The target is a DUF4440 domain-containing protein from Bacteroidota.

Target sequence: METPTKITPQQIEEQEAILLQAMQTSNVALLDKLIHPQLQFTIPTGQVVSKAMDLEGYRSGNMTIESMAPSEQQIQIIGESAVVTVKIDMKGVFLGQPFQGLFRFTRFWKLIDNQWQIVGGSSVQINA

Starting binder: SEEEKRERIELLLMQIGMTIWLFENFGSEDESEEALNDPMVFTPSKLIRILRRLINEIEDILNQ

All structures and binding effects here are computational estimates that only experiments could confirm.

## Design 1

The binder's F26, in helix 1, rests against target Q100 and G101. What does F26->H do?

Prediction: Stability is essentially unchanged, so the starting binder remains the current lead. Histidine hydrogen-bonds to the target's Q100 backbone, perhaps offsetting the lost packing.

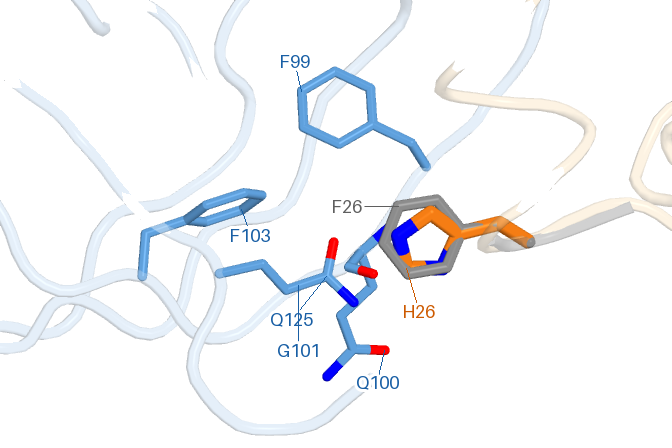
F26->H near target Q100 and G101, with the old side chain gray, the new one orange and target residues blue. Throughout, dashed lines are the polar contacts of just the one model drawn; the description keeps to bonds found in a majority of the models.

## Design 2

In binder helix 1, T19 grazes target F94 and L95, while L22 packs against F94 and F99. How do T19->Y and L22->I fare together?

Prediction: They make little difference and are dropped. The binder sits differently, with Y19 meeting target I43, T45 and Q47 and hydrogen-bonding to T45, while I22 has no lasting contact. The shift obscures each substitution's effect.

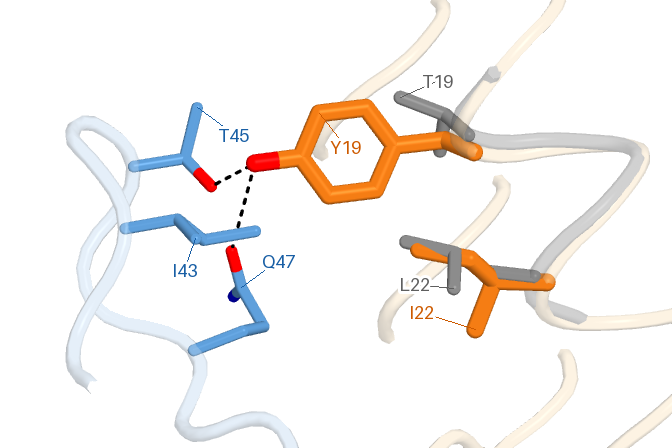
T19->Y and L22->I with target I43, T45 and Q47, the old binder overlaid on the new pose.

## Design 3

The binder's loop residue F42 lies against target Q97. What follows from F42->N?

Prediction: This is predicted to stabilize the complex and becomes the current lead. N42 touches target Q97 and P98 and hydrogen-bonds to the P98 backbone, while binder T19 gains a hydrogen bond to Q97. A compact polar side chain probably fits here better than a ring.

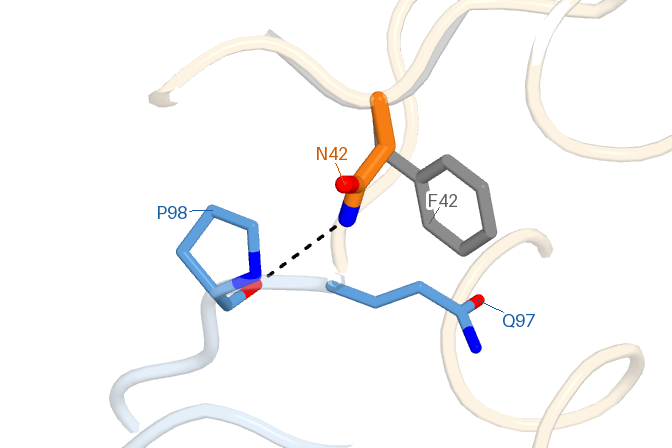
F42->N beside target Q97 and P98.

## Design 4

Binder W21, in helix 1, covers target P44, T45, F103 and Q125, and N42 bonds to the P98 backbone. What if W21->Y accompanies N42->F?

Prediction: The pair is expected to destabilize the complex, so the current lead stays. Y21 hydrogen-bonds to target Q125 but loses F103, and F42 gives up P98. Either loss could contribute.

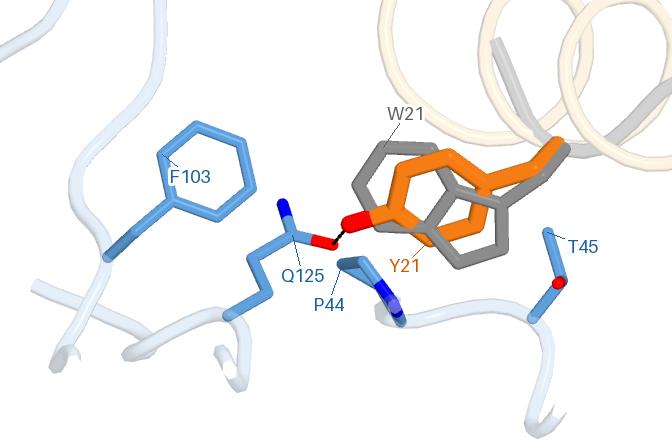
W21->Y among target P44, T45, F103 and Q125.

## Design 5

In binder helix 1, L11 packs against target M53, and G17 lightly brushes T45 and Q47. What is the effect of L11->K with G17->A?

Prediction: Destabilization is predicted, and neither is kept. A17 settles against target T45, but K11 leaves M53 and only skims E56. Losing a hydrophobic contact without gaining a salt bridge may be the cost, though alanine could share responsibility.

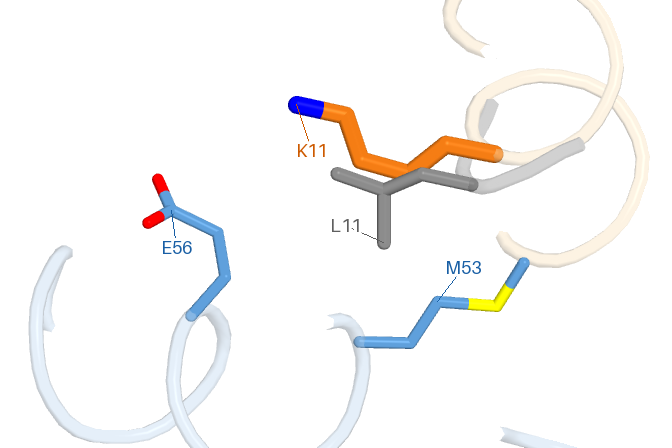
L11->K near target M53 and E56.

## Design 6

Binder N42 contacts target Q97 and P98, hydrogen-bonding to the latter's backbone. How does N42->H compare?

Prediction: It is predicted to destabilize the complex strongly and is discarded. Histidine preserves those contacts and adds a hydrogen bond to target Q97, while binder T19 loses Q97. The ring may be too bulky here despite its hydrogen bonds.

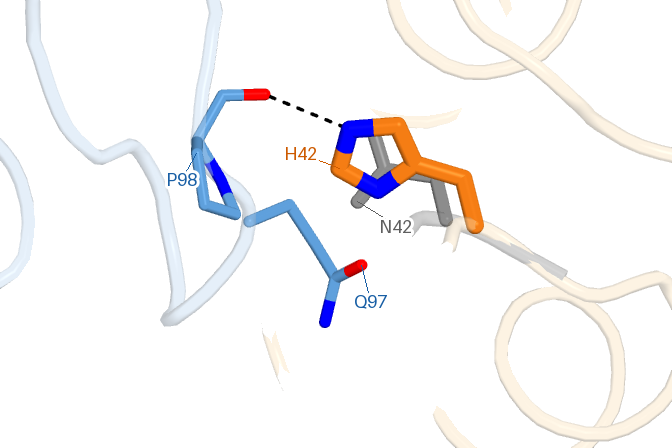
N42->H beside target Q97 and P98.

## Design 7

Binder Q15, in helix 1, lies against target F94 and L95. What does Q15->M change?

Prediction: The modelled complex is stabilized, making this the current lead. Methionine touches the same residues, and binder I50 comes into contact with L95. A flexible nonpolar chain likely suits these hydrophobic partners better than an amide.

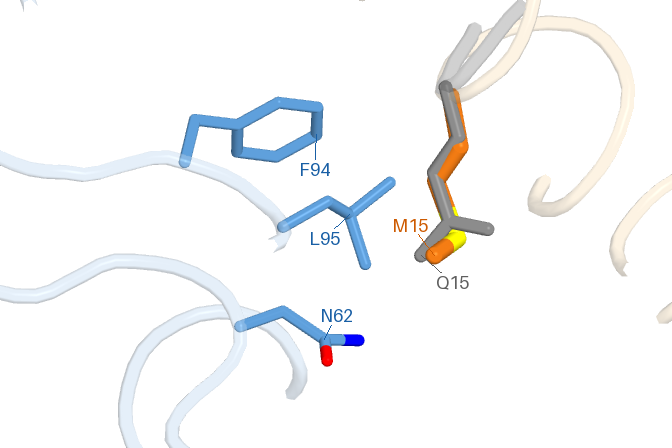
Q15->M near target N62, F94 and L95.

## Design 8

In binder helix 1, M18 meets target I43, T45 and F94, while F26 spans F99, Q100 and G101. What comes of M18->E with F26->L?

Prediction: A large destabilization is computed, and both are dropped. E18 loses target T45, and L26 loses G101. Placing a charge against hydrophobic I43 and F94 is plausibly costly, although the effects cannot be separated.

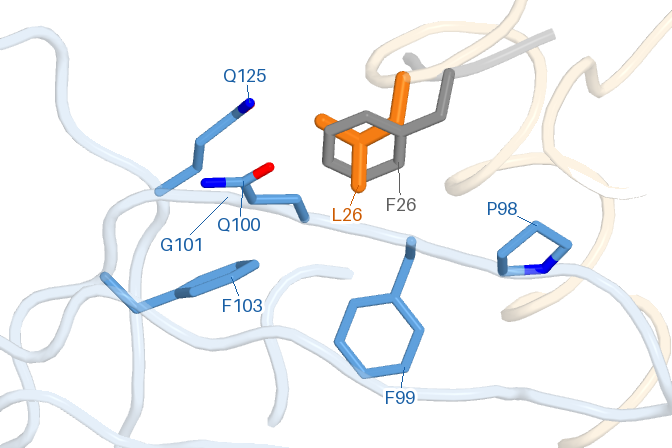
F26->L near target F99, Q100 and G101.

## Design 9

Binder T19 touches target Q97 and hydrogen-bonds to it. What happens with T19->P?

Prediction: Proline is predicted to destabilize the complex markedly, so T19 stays. P19 reaches target F94 and L95 and bonds to Q97 through its backbone, but binder L54 loses L95. Lacking a backbone amide hydrogen, proline probably strains helix 1.

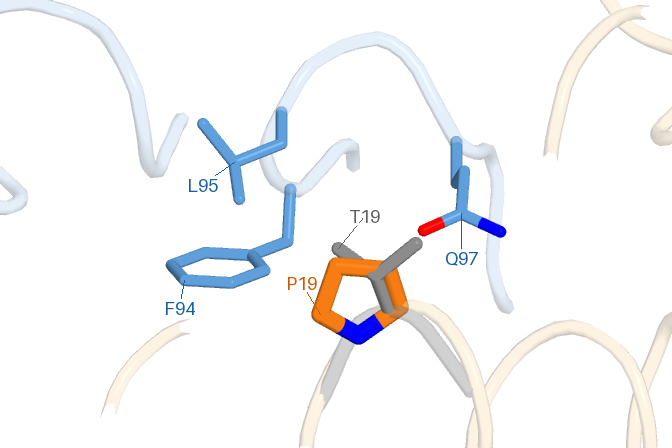
T19->P near target F94, L95 and Q97.

## Design 10

Binder N42 contacts target Q97 and P98, and I50, in helix 3, contacts L95 and Q97. How do N42->T and I50->V perform?

Prediction: Stability holds about level, and the current lead stands. T42 makes only glancing contact, and V50 retains just target L95. The hydrogen bond to P98 thus seems dispensable, suggesting that small size matters more at position 42.

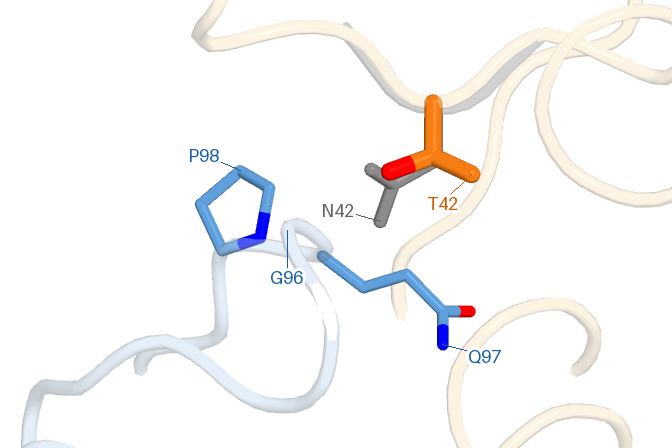
N42->T beside target G96, Q97 and P98.

## Design 11

The current lead carries N42 and M15, and its F26 lies along target F99, Q100 and G101. What does F26->H do in this setting?

Prediction: Here it is predicted to destabilize the complex and is not kept. H26 again bonds to the target's Q100 backbone, but binder T19 loses Q97 and L22 loses F94. The contrast with Design 1 suggests that its effect depends on the surrounding interface.

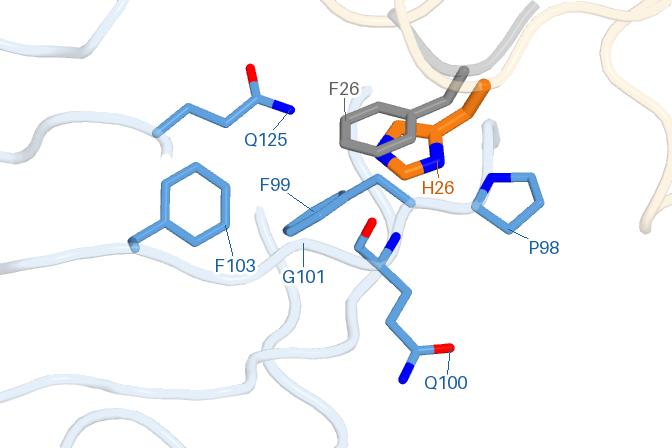
F26->H near target F99, Q100 and G101.

## Design 12

Binder N42 sits against target Q97 and P98, bonded to the P98 backbone. What results from N42->Y?

Prediction: The computed complex is sharply destabilized, so asparagine remains. Tyrosine keeps these interactions, but binder T19 loses target Q97 and F26 loses F99. As with histidine, a ring here may disturb neighboring contacts.

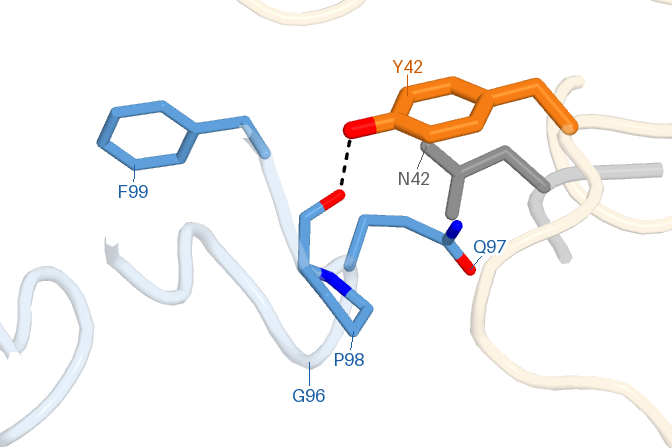
N42->Y near target Q97, P98 and F99.

## Design 13

Binder M18 touches target I43, T45 and F94, and L22 touches F94, Q97 and F99. What do M18->L and L22->I do together?

Prediction: They are predicted to stabilize the complex, and both enter the current lead. L18 keeps target T45 and F94, I22 retains all its partners, and binder T19 lets go of Q97, so that link is evidently not essential. The contacts do not explain the gain, though branched side chains might fit more snugly around F94.

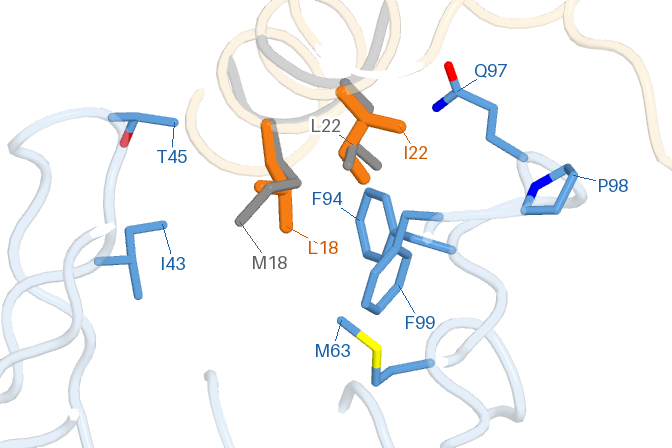
M18->L and L22->I near target T45, F94, Q97 and F99.

## Design 14

Binder F26 still rests on target F99, Q100 and G101. How does F26->Y fare?

Prediction: No appreciable change emerges, and F26 is retained. Tyrosine loses target G101 but hydrogen-bonds to Q125, as binder N25 now does too. These changes may roughly cancel.

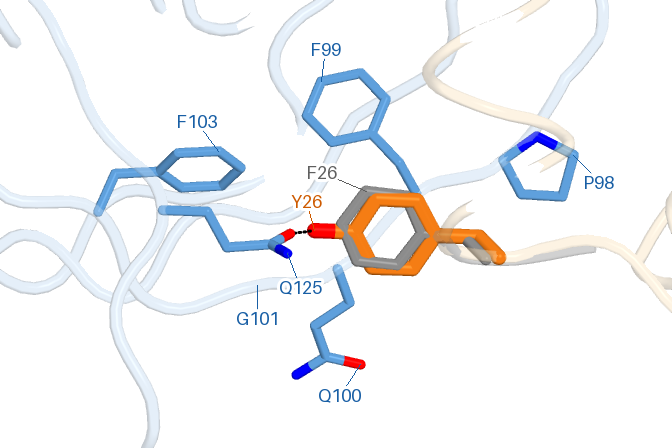
F26->Y near target F99, Q100, G101 and Q125.

## Design 15

Binder L11 packs against target M53, while the binder's own P44, in helix 3, makes no lasting target contact. What follows from L11->I with P44->L?

Prediction: Severe destabilization is expected, and the pair is dropped. I11 keeps target M53 and L44 stays clear of the target, yet binder M40 loses P98, and N42 loses Q97 and its hydrogen bond. Proline may hold the preceding loop in shape, although neither substitution is tested alone.

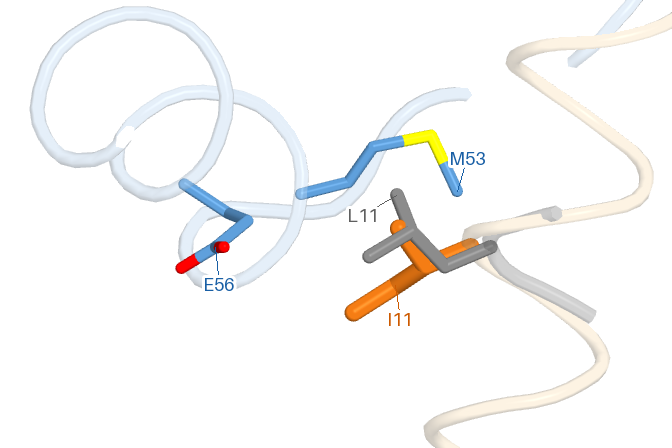
L11->I near target M53 and E56.

## Design 16

Binder M15 contacts target F94 and L95, and N42 contacts Q97 and P98. What is the effect of M15->K with N42->F?

Prediction: These are predicted to destabilize the complex, leaving the current lead in place. K15 forms a salt bridge with target E56 but loses L95, and F42 loses P98. Phenylalanine already fares worse than asparagine at this position, so lysine's own effect is uncertain.

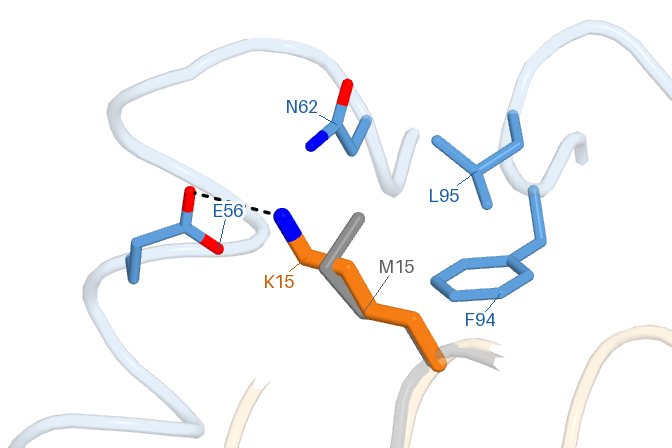
M15->K near target E56, F94 and L95.

## Design 17

Binder L18 lies against target T45 and F94, and I22 against F94, Q97 and F99. What happens with L18->Y and I22->N?

Prediction: The modelled complex is greatly destabilized, and neither is kept. Y18 trades target T45 for M63, while N22 leaves F94 and only brushes Q97, P98 and F99. Extra bulk at 18, polarity at 22, or both may spoil the hydrophobic fit.

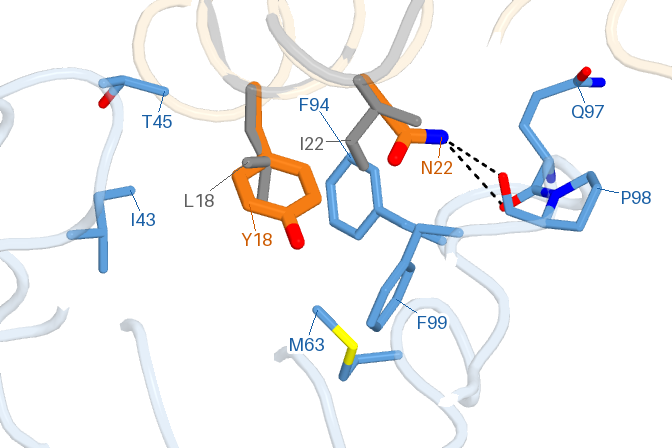
L18->Y and I22->N near target T45, M63, F94 and F99.

## What the predictions favor

The best overall is Design 13, carrying Q15->M, M18->L, L22->I and F42->N. Its interface is modelled with confidence, and its complex is predicted to be far more stable than the starting one.

Final binder: SEEEKRERIELLLMMIGLTIWIFENFGSEDESEEALNDPMVNTPSKLIRILRRLINEIEDILNQ

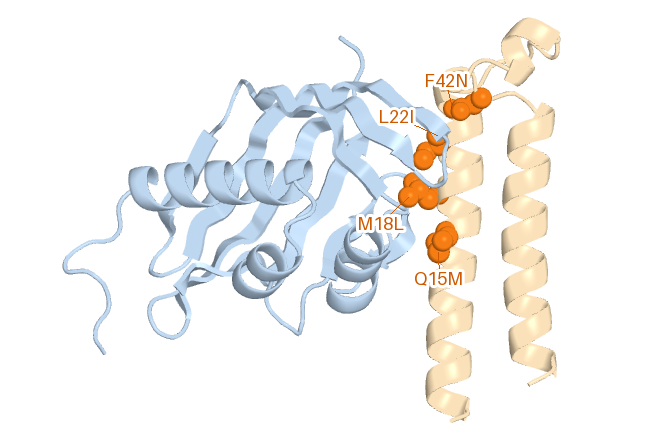
The whole final complex, with the target pale blue, the binder pale orange and side chains that differ from the start as orange spheres.

The predictions favor medium-sized nonpolar side chains at binder positions 15, 18 and 22, gathered around target F94 and extending to L95 and F99. Elsewhere in helix 1, L11 meets target M53, M14 meets I43, Q47 and V49, and W21 covers P44, T45, F103 and Q125. Position 26, beside target F99 and Q100, suits phenylalanine or tyrosine. In helix 3, binder I50 and L54 add hydrophobic contact with target L95.

At target Q97 and P98, the predictions favor a small polar residue at binder position 42, asparagine or perhaps threonine, with M40 also resting on P98.

They disfavor rings at binder position 42 and proline at 19. Less certainly, since these substitutions come in pairs, they argue against charges at 11, 15 or 18, tyrosine at 18 or 21, asparagine at 22, and replacing the binder's P44. Against this target, side-chain size and hydrophobic fit appear to matter more than added hydrogen bonds or salt bridges.